User: The target is an EVE domain-containing protein from Micrococcales, possibly just one domain of it: MAWYLCAISPNEPRNWQLCKERGLWGYTRGTPKCEAGDHLLFWIGKRGYIGYGLVTDMPRRPRSKADAPWAGGTDRFTAVVPMTVQVEIAEPVFLPFVNNVQQDTGFNTGQLQRGMSLVPNDAATRITARLLERYFEAQGEAEGSESPDRA

The starting minibinder has 90 residues: QAEIIEELLRAAEELGGDELAQLLVDFLEAFQEVLSSDDPSSNSPAFKAEVIKILKKFIKAFRRRARRKKDREKFERVIELLEELIAEIQ

Modelled complex:
């Protein structure tokens, strides 16, 4: 089981929404190396990590606009990765974009620019831990009363 | 540590389809790979502290679930195993 980094363009926010709605990740170059059962780790450029998902089927070539619903469609996207978003947080976990990202996460910022890069397991563990902390904090705020109120 | 993680994975799977249990499985599978590789990162105090912190968050979340579910005993078993794992990491 492997973790792959997926870079979301901050300039195309509608694309990320479509990914979540359709359960697809789009790839514009080459062939994705991930397999069903692998995980995708989502990074929004210049902002940080926003969530992760599970690859639900093998990567394939998109056959129609429905398979590549983003701008450019099948002309731009050469592969799609079926997936389900398992964790998403409201605000990205901000990490430095420069060389310090590798020190905090074990993952070099240059790799973020290359698309779907393999994430080392120690980095995946640390990043998922930080995402899960934010995820649990949001659930605690949504469930909790701000007063010690009634039973 | 590896034995407790395997037992935790089995206990989480018995919760069948529970979203929190699936999040725990995802985390533990990544962590188990670090331990299996004899990666020196697993002995880093900073790495251990990060893992312990999130395991404690899972315990809190599972305690909330245990209060409202018919599967209370299964959630409590997961909590017990998480506490044992934290003790082994420390």
């Amino acid at each position: 089981m492997a973790w792959y980094l997926c870079a979301i363009s901050p300039n195309e926010p509608r694309n990320w929404q479509l990914c979540k709605e359709r359960g697809l990740w789009g790839y514009t170059r080459g062939t994705p190396k991930c397999e069903a059962g692998d995980h995708l780790l989502f990074w929004i450029g210049k902002r940080g990590y926003i969530g992760y998902g599970l690859v639900t089927d093998m990567p394939r070539r998109p056959r129609s606009k429905a398979d590549a619903p983003w701008a450019g469609g099948t002309d731009r996207f050469t592969a799609v990765v079926p997936m389900t978003v398992q964790v998403e947080i409201a605000e990205p976990v901000f990490l430095p974009f420069v060389n310090n990202v590798q020190q905090d996460t074990g993952f070099n910022t240059g790799q973020l620019q290359r698309g779907m890069s393999l994430v080392p397991n120690d980095a995946a563990t640390r990043i998922t831990a930080r995402l899960l902390e934010r995820y649990f904090e949001a659930q605690g705020e949504a469930e909790g009363s701000e007063s010690p109120d009634r039973a | 540590q590896a034995e407790i993680i395997e037992e935790l994975l089995r206990a989480a799977e018995e919760l069948g389809g529970d979203e929190l249990a699936q999040l725990l499985v995802d985390f533990l599978e990544a962590f188990q790979e670090v331990l299996s590789s004899d990666d020196p990162s697993s002995n880093s105090p900073a790495f251990k502290a990060e893992v312990i912190k999130i395991l404690k968050k899972f315990i809190k979340a599972f305690r909330r679930r245990a209060r409202r579910k018919k599967d209370r005993e299964k959630f409590e078993r997961v909590i017990e195993l998480l506490e044992e794992l934290i003790a082994e990491i420390q």

Where do they meet?

Reply: The binder's second and third helices, with the loop between them, lie against a helical stretch of the target running from Asn121 to Glu143 and reach neighboring strand residues such as Trp3, His39 and Gln86. All structures and outcomes here are computed predictions, judged at the interface, rather than measurements. Each variant is built on and compared with the reference, the best design so far.

User: Binder Phe27, in the second helix, rests on the target's Thr125, Ala129 and Leu132. Would F27I leave predicted binding unaffected?

Reply: No, predicted binding drops sharply, and the binder cannot be placed with confidence. Isoleucine is hydrophobic too, so the ring's size and shape probably matter.

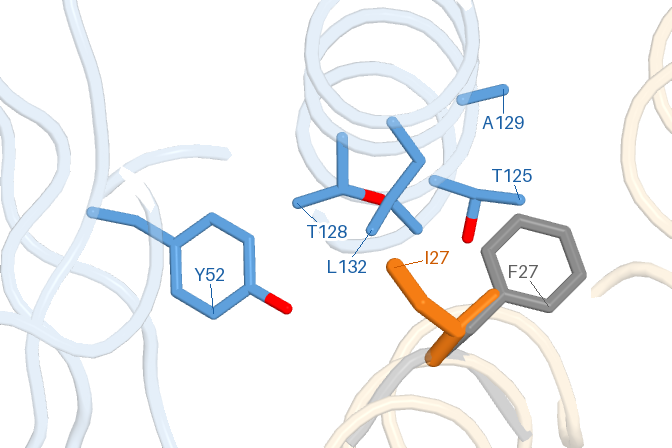
F27I laid onto the reference pose near Thr125, Ala129 and Leu132, with the old side chain gray, the new one orange and target residues blue. These views use one predicted model apiece and draw its polar contacts as dashes; the description keeps to bonds found in a majority of the models.

User: Binder Leu20 touches target Phe136, while Glu50, in the third helix, lies against target Arg126 and forms a salt bridge with Arg130. Would L20V+E50D count as affinity-maturing in the predictions?

Reply: Yes, computed affinity improves, and this becomes the reference. Val20 still touches Phe136, and Asp50 pairs with both arginines. The shorter acid may position its charge better, though either edit could be responsible.

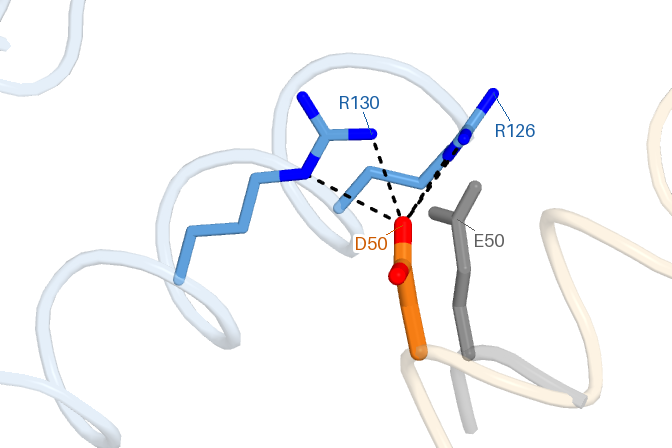
E50D beside target Arg126 and Arg130.

User: In the third helix, binder Lys53 forms a salt bridge with target Glu133, and Phe58 sits against target Leu132 and Phe136. Does K53N+F58N impair modelled binding?

Reply: Yes, severely, and no reliable binding arrangement emerges. Removing a charge and replacing an aromatic ring with a small polar group could each contribute.

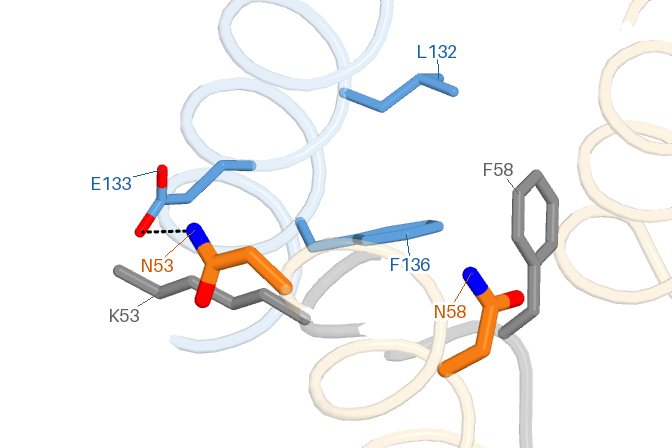
K53N+F58N with target Leu132, Glu133 and Phe136.

User: Binder Lys57 lies along target Phe136 and pairs with Glu137. Is binding expected to be unchanged by K57P?

Reply: No, it is expected to fall steeply. Pro57 touches Glu133 and Phe136, but the salt bridge is gone. The binder shifts, gaining some contacts while its Phe27 leaves target Thr125 and Ala129. The missing charge is a likely cause, and proline may also distort the helix.

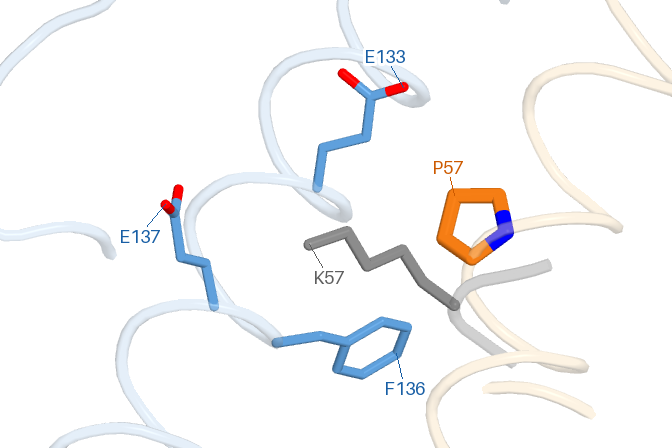
K57P near target Glu133, Phe136 and Glu137.

User: Binder Phe47, early in the third helix, covers target Asp122, Thr125 and Arg126. Would F47Y mature the predicted affinity?

Reply: No, it erodes it greatly. Tyr47 retains only Asp122. The binder's Phe27 also loses target Ala129, while its Phe31 and the backbone of Ala30 lose Thr125. There seems to be little room for the added hydroxyl.

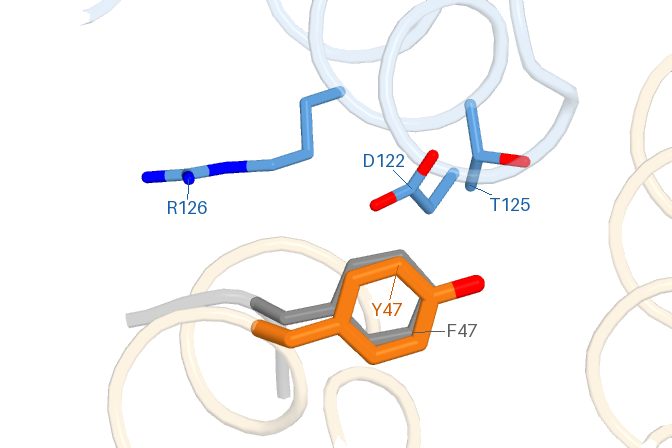
F47Y with target Asp122, Thr125 and Arg126.

User: Binder Ile54, midway along that helix, contacts target Ala129, Leu132, Glu133 and Phe136. Is I54Y predicted to impair binding?

Reply: Yes, badly, leaving the binder without a dependable placement. Tyrosine is probably too bulky for the space between the helices.

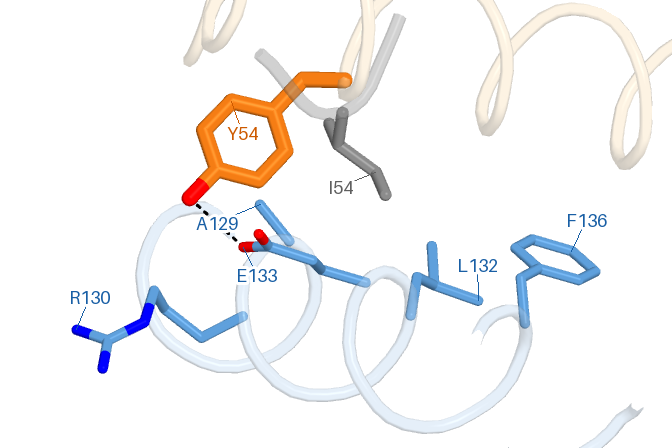
I54Y among target Ala129, Leu132, Glu133 and Phe136.

User: Binder Leu23 nestles against target Val87, Leu132 and Tyr135, while Arg64 only grazes target Gly140 and Glu143. Would computed binding stay the same with L23I+R64M?

Reply: No, it weakens. Ile23 keeps the same partners, and Met64 just brushes Glu143, so the contacts explain little. Isoleucine's branching near the backbone or the loss of a positive charge near Glu143 might matter.

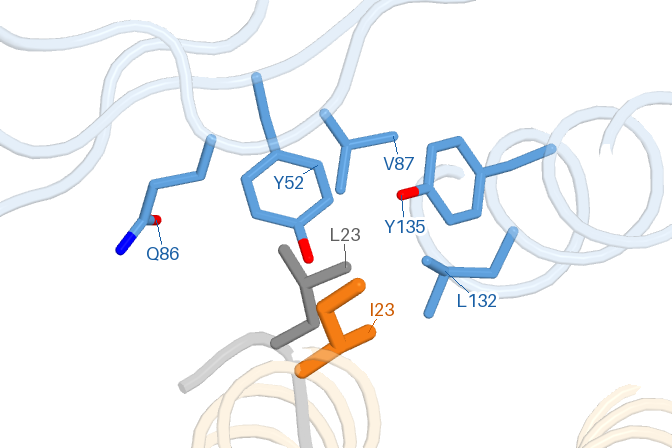
L23I with target Val87, Leu132 and Tyr135.

User: Binder Asp39, in the loop, is close to the like-charged target Asp122, and Lys53 pairs with target Glu133. Is D39L+K53P an affinity-maturing change, as modelled?

Reply: No, modelled affinity is much lower. Leu39 rests on Asp122, Pro53 hardly reaches Glu133, and binder Ala30 and Phe31 lose target Thr125. A helical proline and a lost salt bridge may outweigh any relief of repulsion, but the loop edit's own effect is unknown.

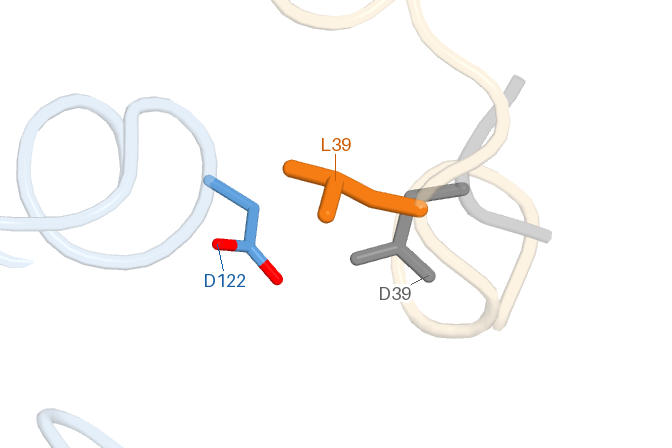
D39L beside target Asp122.

User: Back at binder Ile54, against target Ala129, Leu132, Glu133 and Phe136, does I54A harm predicted binding?

Reply: No, predicted binding improves, making this the reference. Ala54 touches only Ala129. Binder Lys53 loses some contact with target Glu133, but Lys57 now lies against Glu133 and Glu137, and Ala61 meets Phe136. A small residue may let the helix settle more snugly, which also fits the tyrosine result.

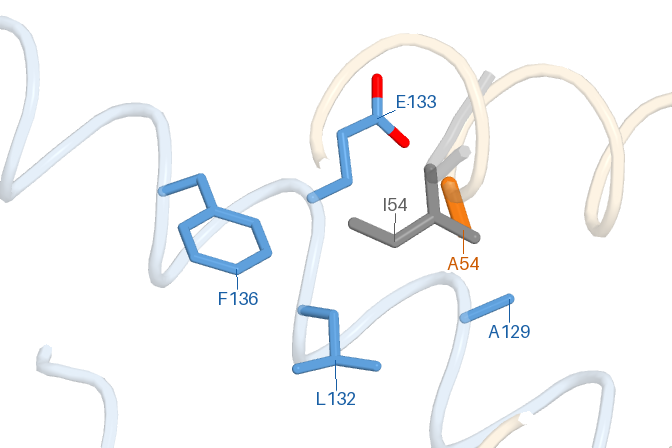
I54A with target Ala129, Leu132, Glu133 and Phe136.

User: Binder Phe27 still sits on target Thr125, Ala129 and Leu132, and Glu29 touches target Met1. Would F27R+E29Y leave expected binding as it is?

Reply: No, expected binding is far weaker, with no trustworthy arrangement of the pair. Putting a charge on this largely nonpolar patch is the likely problem, given that isoleucine also fares poorly there. Tyr29's share cannot be separated out.

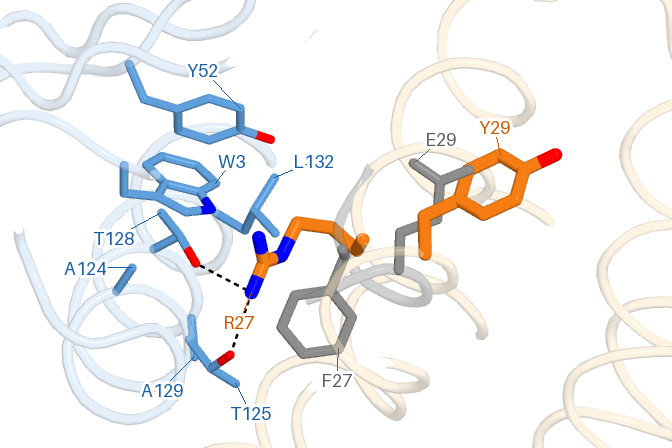
F27R+E29Y near target Trp3, Thr125, Ala129 and Leu132.

User: Binder Lys57 now spans target Glu133, Phe136 and Glu137, with a salt bridge to the last. Would K57I mature computed affinity?

Reply: No, computed affinity falls a long way. Ile57 keeps Glu133 and Phe136 but loses Glu137. Proline loses the same salt bridge, suggesting that lysine's reach and charge both count here.

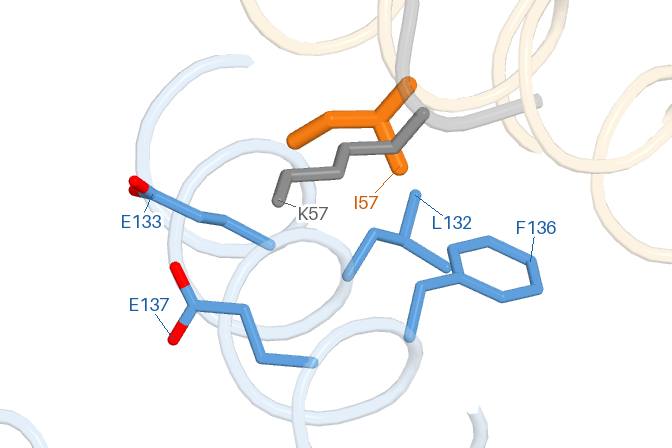
K57I with target Glu133, Phe136 and Glu137.

User: In the third helix, binder Ala46 skims target Arg126, and Ala61 touches target Phe136. Does A46M+A61P impair binding in the predictions?

Reply: No, predicted binding is about the same, so the reference stays. Met46 lies against Arg126, and Pro61 keeps Phe136. These more peripheral positions may be tolerant, or the edits may offset each other.

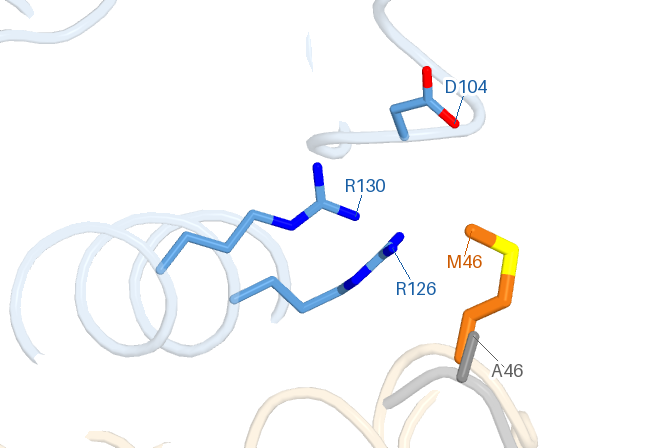
A46M near target Asp104, Arg126 and Arg130.

User: Binder Phe58 contacts target Leu132 and Phe136. Is it true that F58R would have no effect on modelled binding?

Reply: No, modelled binding drops heavily, and where the binder sits becomes uncertain. Together with the variant containing Asn58, this suggests that the patch needs a hydrophobic partner.

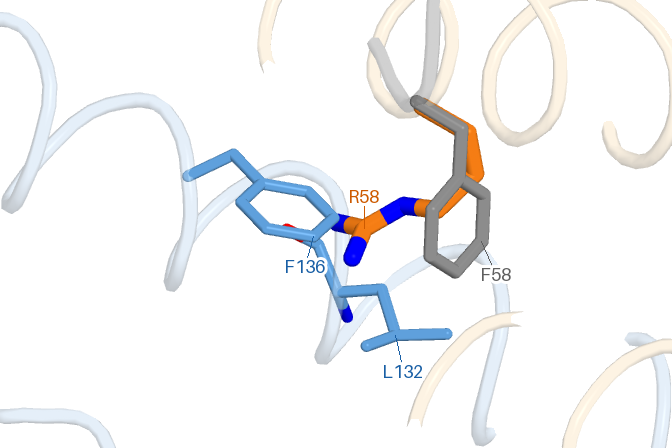
F58R laid onto the reference pose beside target Leu132 and Phe136.

User: Binder Glu33, late in the second helix, touches target Asn121. Would E33N be expected to mature affinity?

Reply: No, expected affinity stays roughly flat, and the edit is not kept. Asn33 also touches Asn121, so the contact apparently needs no charge.

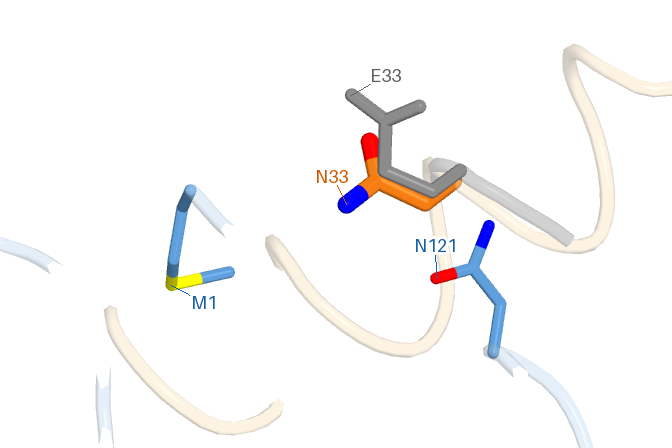
E33N near target Met1 and Asn121.

User: Binder Ala30, in the same helix, makes only glancing contact with target Trp3, Asn121 and Thr125. Does A30L impair predicted binding?

Reply: No, it strengthens predicted binding and becomes the reference. Leu30 fits against Trp3, Asn121, Ala124 and Thr125. Binder Glu33 trades its packing against target Asn121 for a hydrogen bond, while Phe31 loses Thr125. Leucine probably fills a hollow that alanine leaves open.

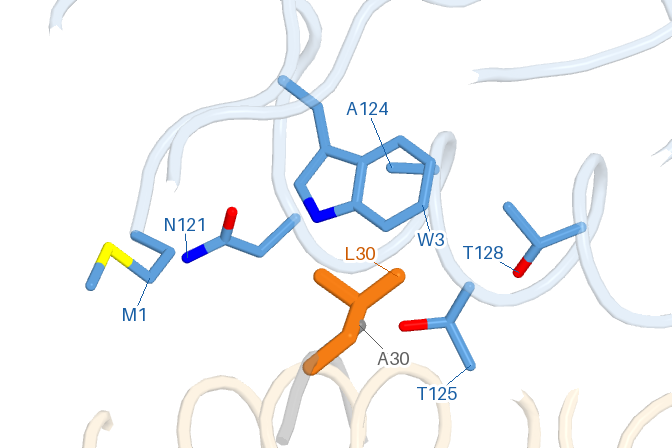
A30L among target Trp3, Asn121, Ala124 and Thr125.

User: Which design is best overall?

Reply: The one carrying L20V+A30L+E50D+I54A. It has a confidently modelled interface and is predicted to bind far better than the start: QAEIIEELLRAAEELGGDEVAQLLVDFLELFQEVLSSDDPSSNSPAFKADVIKALKKFIKAFRRRARRKKDREKFERVIELLEELIAEIQ

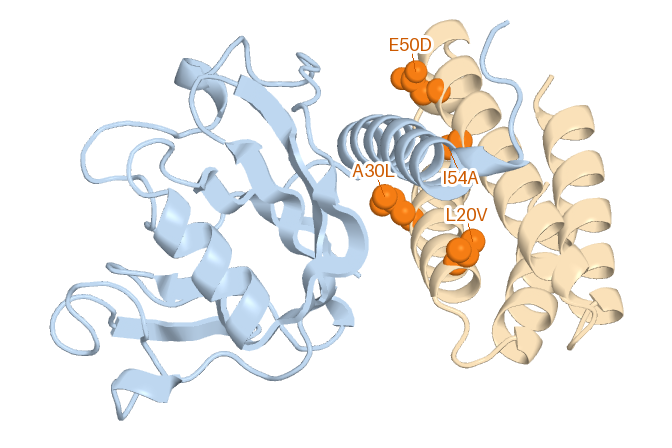
The final complex, with the target pale blue, the binder pale orange and side chains that differ from the start as orange spheres.

User: What does this target want from a binder?

Reply: The predictions favor a hydrophobic center with carefully matched side chains. Binder Phe27 covers target Thr125, Ala129 and Leu132, Phe47 covers Asp122, Thr125 and Arg126, and Phe58 covers Leu132 and Phe136. Size preferences are local: position 30 favors leucine over alanine beside target Trp3, whereas position 54 favors alanine opposite Ala129.

Around that center, they favor complementary charges, with binder Lys57 reaching target Glu137 and an acid at 50 facing Arg126 and Arg130. Asp50 and Val20 are supported only as a pair. Binder Leu23, Lys53 and Arg64 are reasonable to retain, though none is changed alone. Hydrogen bonds from binder Glu19 to target Tyr135, Asp26 to His39 and Gln86, and Ser41 to Asp122 are also present, but untested.

The predictions argue against bulk at binder position 54, polar or charged replacements for the central phenylalanines, and losing the lysine at 57. Variants with proline at 53 or 57 fare poorly, although the one with proline at 61 holds level. Even edits that look conservative, such as F27I and F47Y, carry a large predicted cost.